The target is a DUF4242 domain-containing protein from Gulbenkiania.

Target sequence: MPLTLYVYFKLDETEPALIGSLADLTVAMQEDLAGSATCTRQALLRRRDDALTWMEIYEGIVDAEQFRSVLAEARSRYGLDRFGLIRHEEWFQPL

Starting nanobody, numbered sequentially along the chain: QVQLQESGGGLVQAGGSLRLSCAASGNIDSNDLRGWYRQAPGKEREFVAAITSDGKPVYADSVKGRFTISRDNAKNTVYLQMNSLKPEDTAVYYCASGPVKYWGQGTQVTVSS

Predicted starting complex, target first:
Amino acid sequence: MPLTLYVYFKLDETEPALIGSLADLTVAMQEDLAGSATCTRQALLRRRDDALTWMEIYEGIVDAEQFRSVLAEARSRYGLDRFGLIRHEEWFQPL
Amino acid sequence: QVQLQESGGGLVQAGGSLRLSCAASGNIDSNDLRGWYRQAPGKEREFVAAITSDGKPVYADSVKGRFTISRDNAKNTVYLQMNSLKPEDTAVYYCASGPVKYWGQGTQVTVSS
């Protein structure tokens, strides 16, 4: 059964250059992950009523432990662990 | 402590090219992401490009296809090749290491029509 991972966090800072680079770097990392076939769909979203709350979505995950490791390594390569974000992860499966 | 020094800015006509360099000194993290930001007069600083330690580039939409970022890890140097320059590219260009930690002093790029 394929798994879905939701990752959400709140931004503490509103500097546009850093927010813009965070978005571009996250999307680039997500495209890299899609090329490795460790997930089948990925997206980066912003909460409609709070522009400082973002969500990453990863679908079609077969091996949660493998994906968690791949994602952590990819975040490190793209500098995404340097933004000081507190990311909350929630795993879902089909009913 | 990392110090960053930009060079290669200047005045160029629209459609022209410039190559910026950013040399780093000090101890650099093996996973160090290097990047370029720019700030035009009266505007907020904006992201231009970044490159991972293993050479994967990331570009802002406004520069895709025109700018190329590269790195020479032996020289601790990152380059930004800027082609097909437009007046809207006029700005002070800053290099960065670990996108939220270290910044250079900036180099002026002026594109005249």

All structures and binding effects described here are computed, and none has been measured.

The first mutant is A50->G, in the binder's CDR2, where the alanine only grazes target L25. Computed binding goes down. Glycine makes no lasting contact, so the methyl group may fill a small gap or steady the backbone. The starting design remains the baseline.

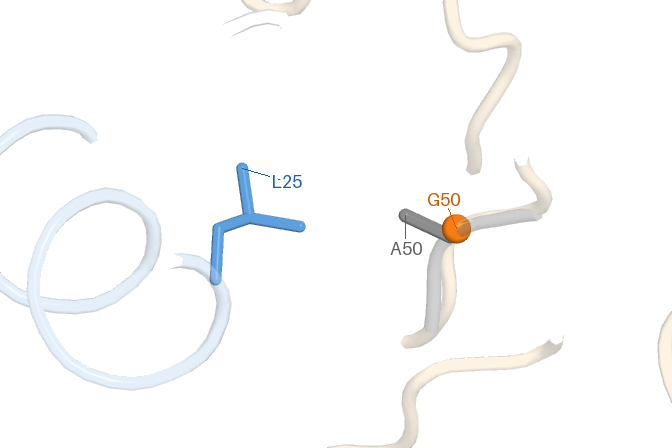
A50->G beside target L25, with the old side chain in gray, the new one in orange and target residues in blue. Each close-up shows one of several predicted models, with close polar atoms joined by dashes; only those that persist from model to model count as bonds in the text.

K56->Y replaces a CDR2 lysine that lies against target D32 and forms a salt bridge with it, though it also sits near the like charge of target R77. Predicted affinity falls sharply. The mutant has no reliable docked position, so its contacts cannot be read. Losing the charge pair and adding a rigid ring could both contribute.

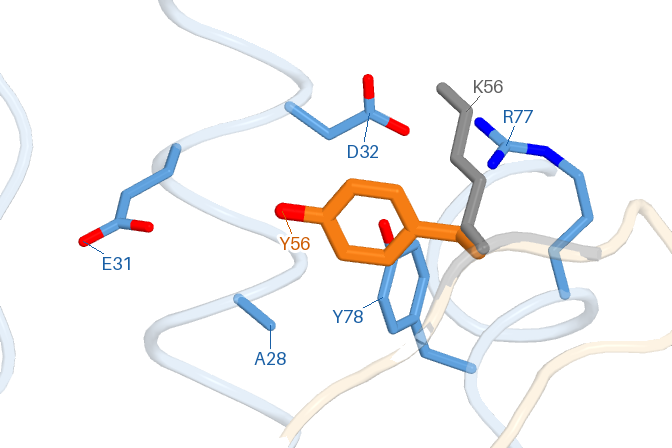
K56->Y overlaid on the baseline pose, with target A28, E31, D32, R77 and Y78.

In CDR3, P99->G removes a proline that rests on target F83. The mutation is predicted to stabilize the complex. Glycine merely brushes target G79, so new packing does not explain the gain; a freer backbone may let the loop settle better. This mutant becomes the baseline.

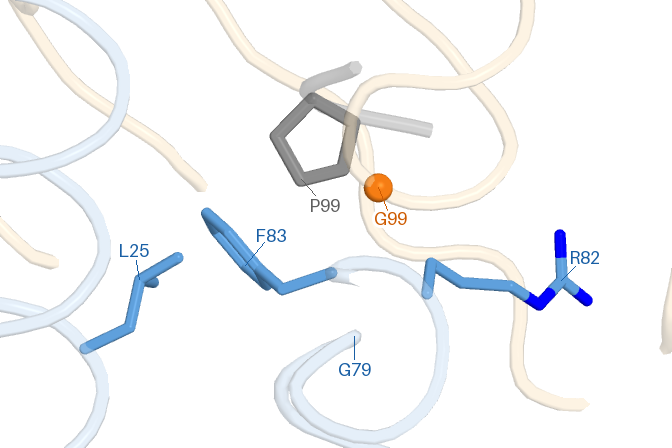
P99->G with target L25, G79, R82 and F83.

D54->W changes a CDR2 aspartate in marginal contact with target R77. It is predicted to impair binding severely, and no dependable binding geometry emerges. The large indole may not fit here, or the aspartate may matter for the loop's turn and for offsetting the arginine's charge.

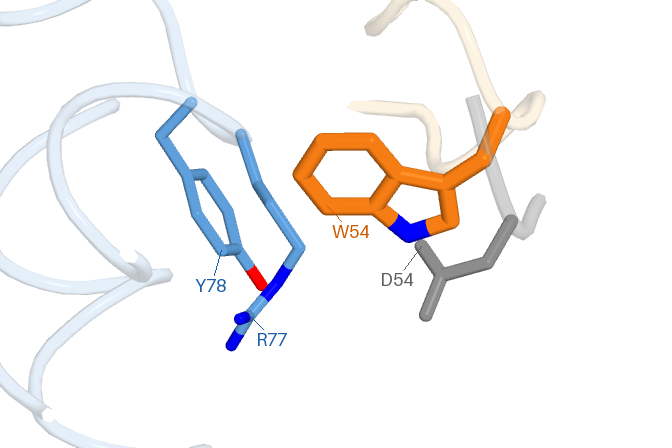
D54->W near target R77 and Y78.

The next mutant is I28->V + G98->P. Binder I28, in CDR1, has no stable contact with the target, while G98, in CDR3, makes a backbone hydrogen bond to target R82. Predicted affinity rises, and both mutations join the baseline. V28 stays off the interface, and P98 packs against target L25. Binder N31 loses its packing with target R77, and binder L33 with Y78 and G79. The proline's hydrophobic contact is a plausible cause, but this mutant cannot separate the two mutations.

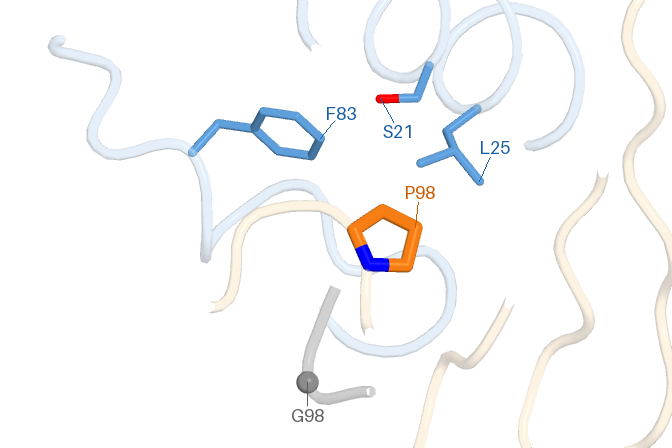
G98->P with target S21, L25 and F83, the earlier binder superimposed on the mutant's pose.

P98->R exchanges that proline, and its contact with target L25, for a long, charged side chain. Computed binding drops steeply. The binder shifts, and the arginine only skims target S21 and D24. Binder N31 loses its hydrogen bond to target S76, while Y37 and V58 come away from target A17 and D24, respectively. Arginine is probably too long and polar for this hydrophobic spot.

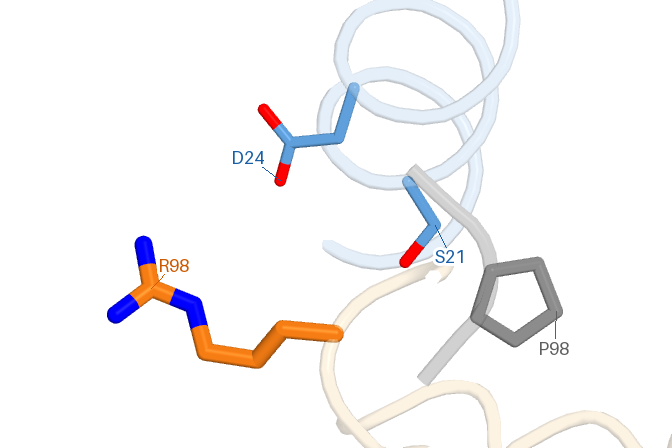
P98->R with target S21 and D24, the baseline superimposed on the mutant's pose.

N31->Y alters a CDR1 asparagine that packs and hydrogen-bonds with target S76 and has a backbone hydrogen bond to R82. Predicted affinity is essentially unchanged. The tyrosine hydrogen-bonds to target E73 and lies against S76 and R77, while binder L33 regains target Y78. The old and new contacts seem to be worth about the same, and the baseline keeps N31.

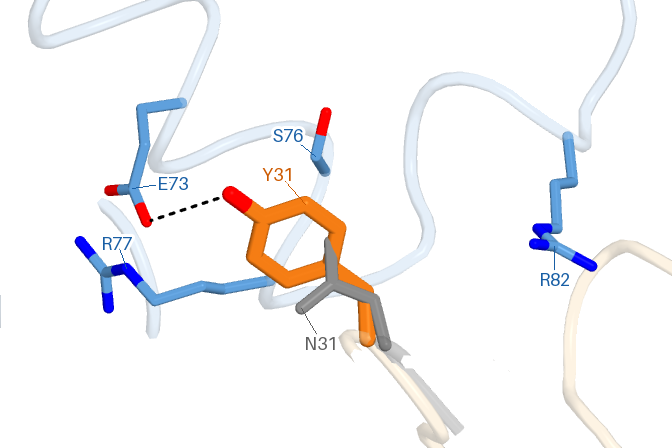
N31->Y among target E73, S76, R77 and R82.

Nearby, D29->Y replaces an aspartate that forms a salt bridge with target R82. This is predicted to destabilize the complex. The tyrosine finds no steady partner, and binder N31 loses its hydrogen bond to target S76. Binder D32 takes over the bridge to R82, and binder L33 and P98 pick up target Y78 and G79, respectively. Since R82 stays paired, the cost may come from the bulky ring disturbing CDR1.

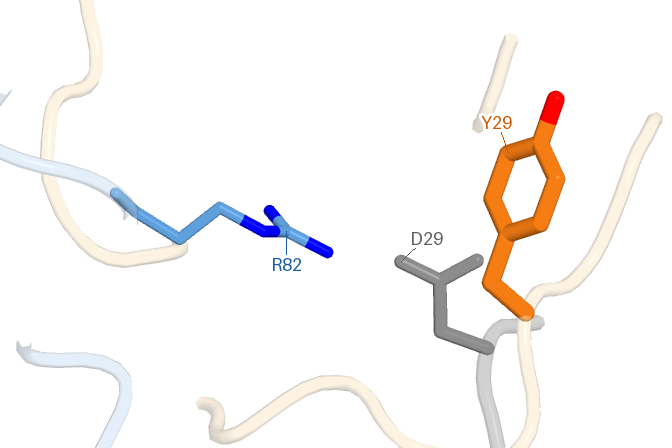
D29->Y beside target R82.

L33->V shortens a CDR1 side chain that leans on target L25. Computed binding goes up, and V33 enters the baseline. The valine sits against target Y78 and G79 instead. Binder P98 now also reaches target F83, and framework W103 reaches target E15. The smaller residue probably lets the neighboring parts of the binder seat more closely.

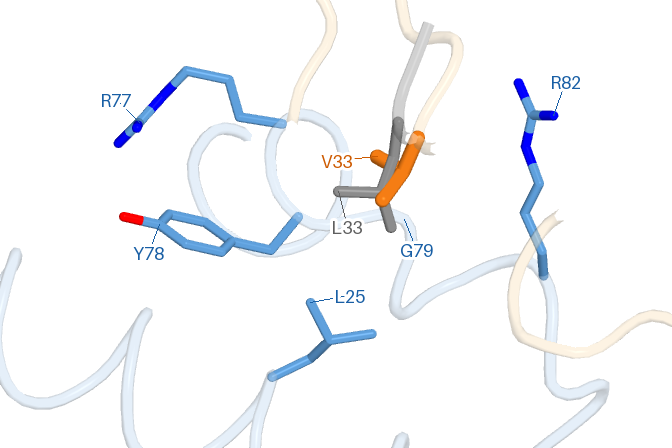
L33->V with target L25, R77, Y78, G79 and R82.

P98->G restores the original glycine where proline now contacts target L25 and F83. Predicted affinity falls a long way. The pose moves, glycine makes only a glancing contact with target R82, and binder N31 and W103 lose their packing with target S76 and E15. This isolates the value of the proline in the current baseline, where it likely supplies both hydrophobic surface and loop rigidity.

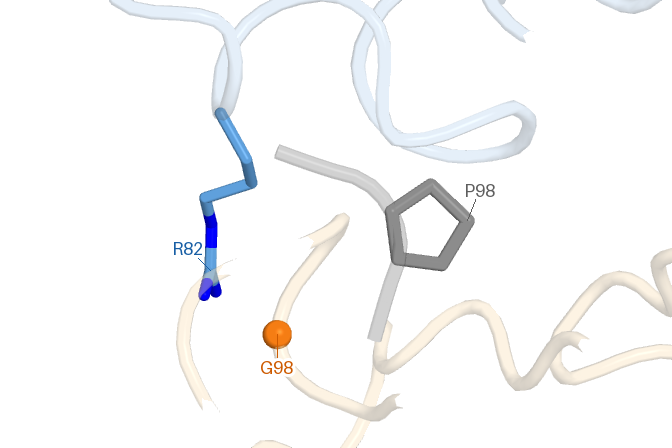
P98->G near target R82, the baseline superimposed on the mutant's pose.

P98->L offers a different hydrophobic side chain in place of the ring that touches target L25 and F83. The mutation is predicted to impair binding. Leucine keeps L25 but not F83. Binder N31 trades packing on target S76 for a backbone hydrogen bond to R82, and binder V33 leaves target G79. Hydrophobic character seems to soften the loss relative to glycine, without replacing proline's compact, constrained shape.

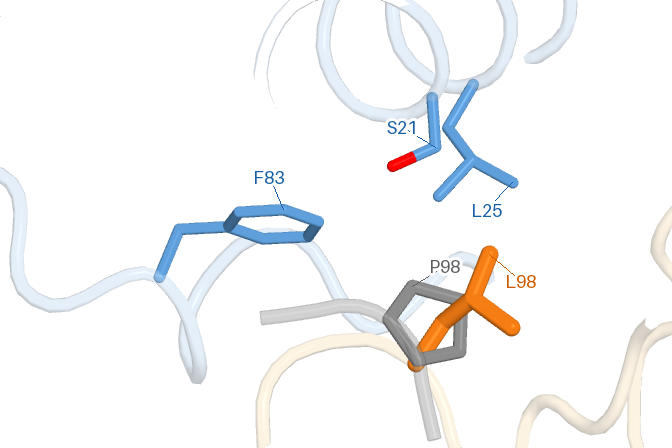
P98->L with target S21, L25 and F83.

S30->T adds a methyl group to a CDR1 serine that has no persistent target contact. Computed binding stays about level. Threonine does not engage the target either, which probably explains the tolerance, and the baseline is unchanged.

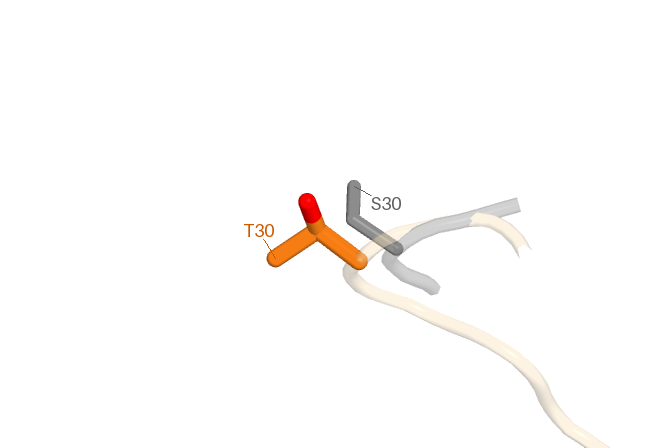
S30->T, with no target residue near enough to show.

S53->G + P98->G combines a mutation at a CDR2 serine, which makes no steady contact, with removal of the proline on target L25 and F83. The pair is predicted to destabilize the complex greatly. G53 stays clear of the target, and G98 just grazes R82. Binder N31 lets go of target S76, and W103 loses its packing with E15. New contacts from binder D32 to target R82 and from V100 to L18 do not compensate. The earlier result for P98->G suggests that it is enough to account for the loss.

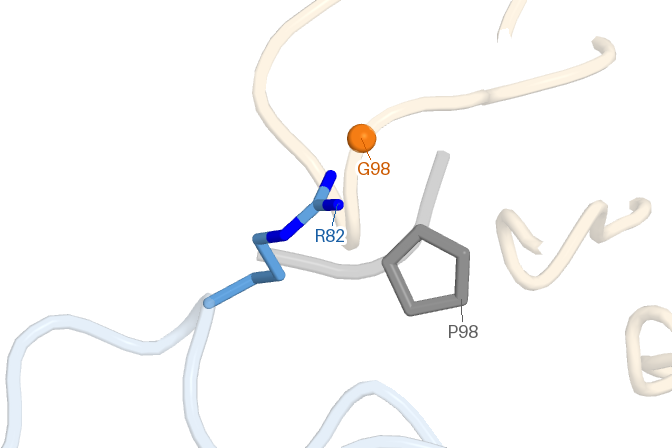
P98->G from the double mutant near target R82, the baseline superimposed on the mutant's pose.

S53->G alone changes the same noncontacting serine with P98 in place. Predicted affinity holds roughly steady, so the baseline stands. Glycine makes no contact, and the links from binder D29 to target R82 and from N31 to S76 disappear at no evident cost. This supports position 98 as the source of the double mutant's penalty.

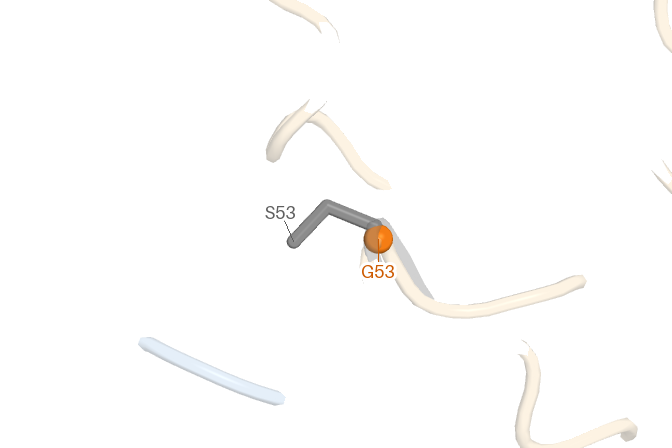
S53->G, with no target residue within drawing range.

V58->F enlarges a CDR2 valine that nestles against target D24, L25 and A28. Computed binding goes down heavily. Phenylalanine keeps L25 and A28 and reaches Y78 but gives up D24, while binder N31 gains target R77. The contacts alone do not explain so large a drop; the ring may be too bulky to lie comfortably against this helix.

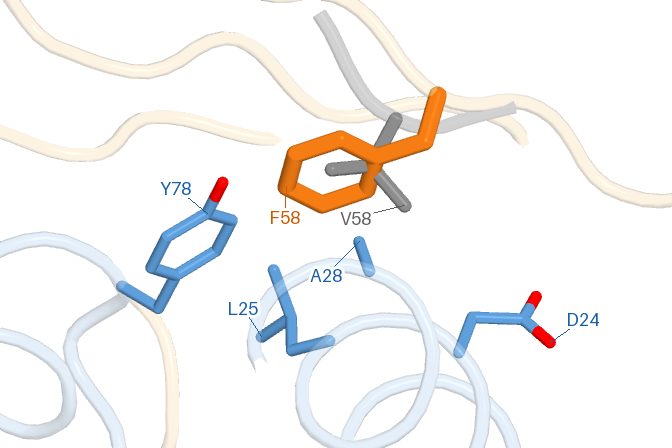
V58->F against target D24, L25, A28 and Y78.

D29->V puts a small hydrophobic residue in place of the aspartate paired with target R82. The predicted stability of the complex hardly changes, and D29 is retained. Valine makes no steady contact, and binder N31 loses target S76. Meanwhile, target R77 gains a backbone hydrogen bond with binder S53, along with packing and a salt bridge from D54. The D29 salt bridge thus appears replaceable, which fits bulk being the problem with tyrosine.

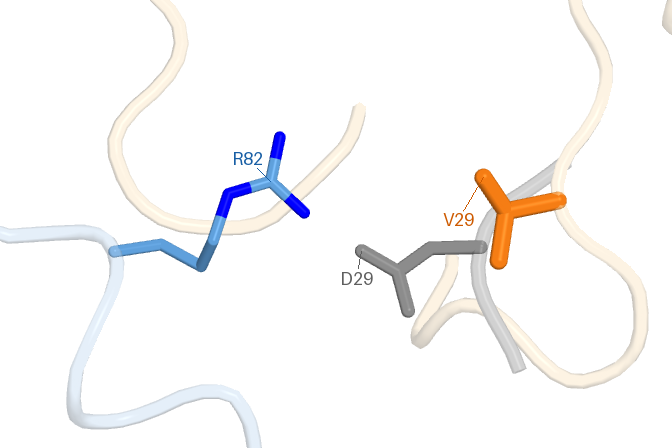
D29->V beside target R82.

K101->T changes a CDR3 lysine that has no lasting contact with the target. There is no appreciable effect on computed binding. Threonine likewise stays off the target, and the hydrogen bond from binder Y37 to target S21 is lost without apparent penalty. The baseline keeps K101.

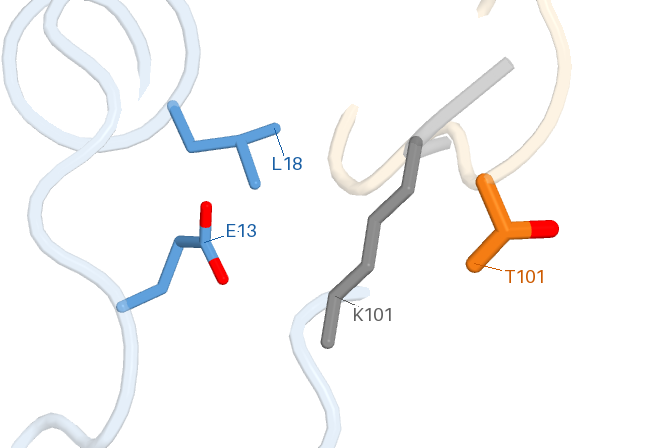
K101->T with target E13 and L18.

The best design overall carries I28->V + L33->V + G98->P + P99->G. Its predicted affinity is far higher than that of the starting nanobody, and its interface is modelled with confidence.

Final sequence: QVQLQESGGGLVQAGGSLRLSCAASGNVDSNDVRGWYRQAPGKEREFVAAITSDGKPVYADSVKGRFTISRDNAKNTVYLQMNSLKPEDTAVYYCASPGVKYWGQGTQVTVSS

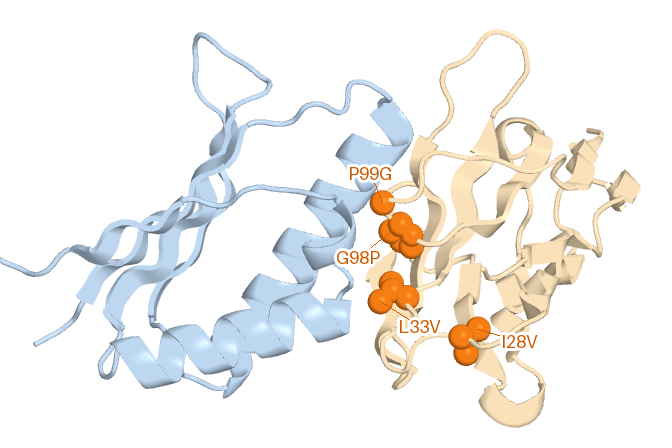
The whole final complex, with the target in pale blue, the binder in pale orange and side chains that differ from the start as orange spheres.

The predictions favor compact hydrophobic residues against the target's helical surface around L25, A28, Y78 and F83. On the binder, that means proline at 98 against L25 and F83, valine at 33 against Y78 and G79, and valine at 58 along D24, L25 and A28. They also prefer glycine to proline at 99, and alanine to glycine at 50.

Among the charged residues, the predictions support keeping binder K56 opposite target D32, and D54 near target R77, although each was compared only with an aromatic replacement. The polar contacts from binder D29 to target R82 and from N31 to S76 look exchangeable, and positions 30, 53 and 101 tolerate the mutations tried. Framework residues Y37, E44, R45, F47 and W103 cover the target from E15 to D24, but none was mutated, so their individual worth is unknown.

The mutations to avoid, by these predictions, are aromatic side chains at binder positions 29, 54, 56 and 58, and replacement of P98, especially by arginine or glycine.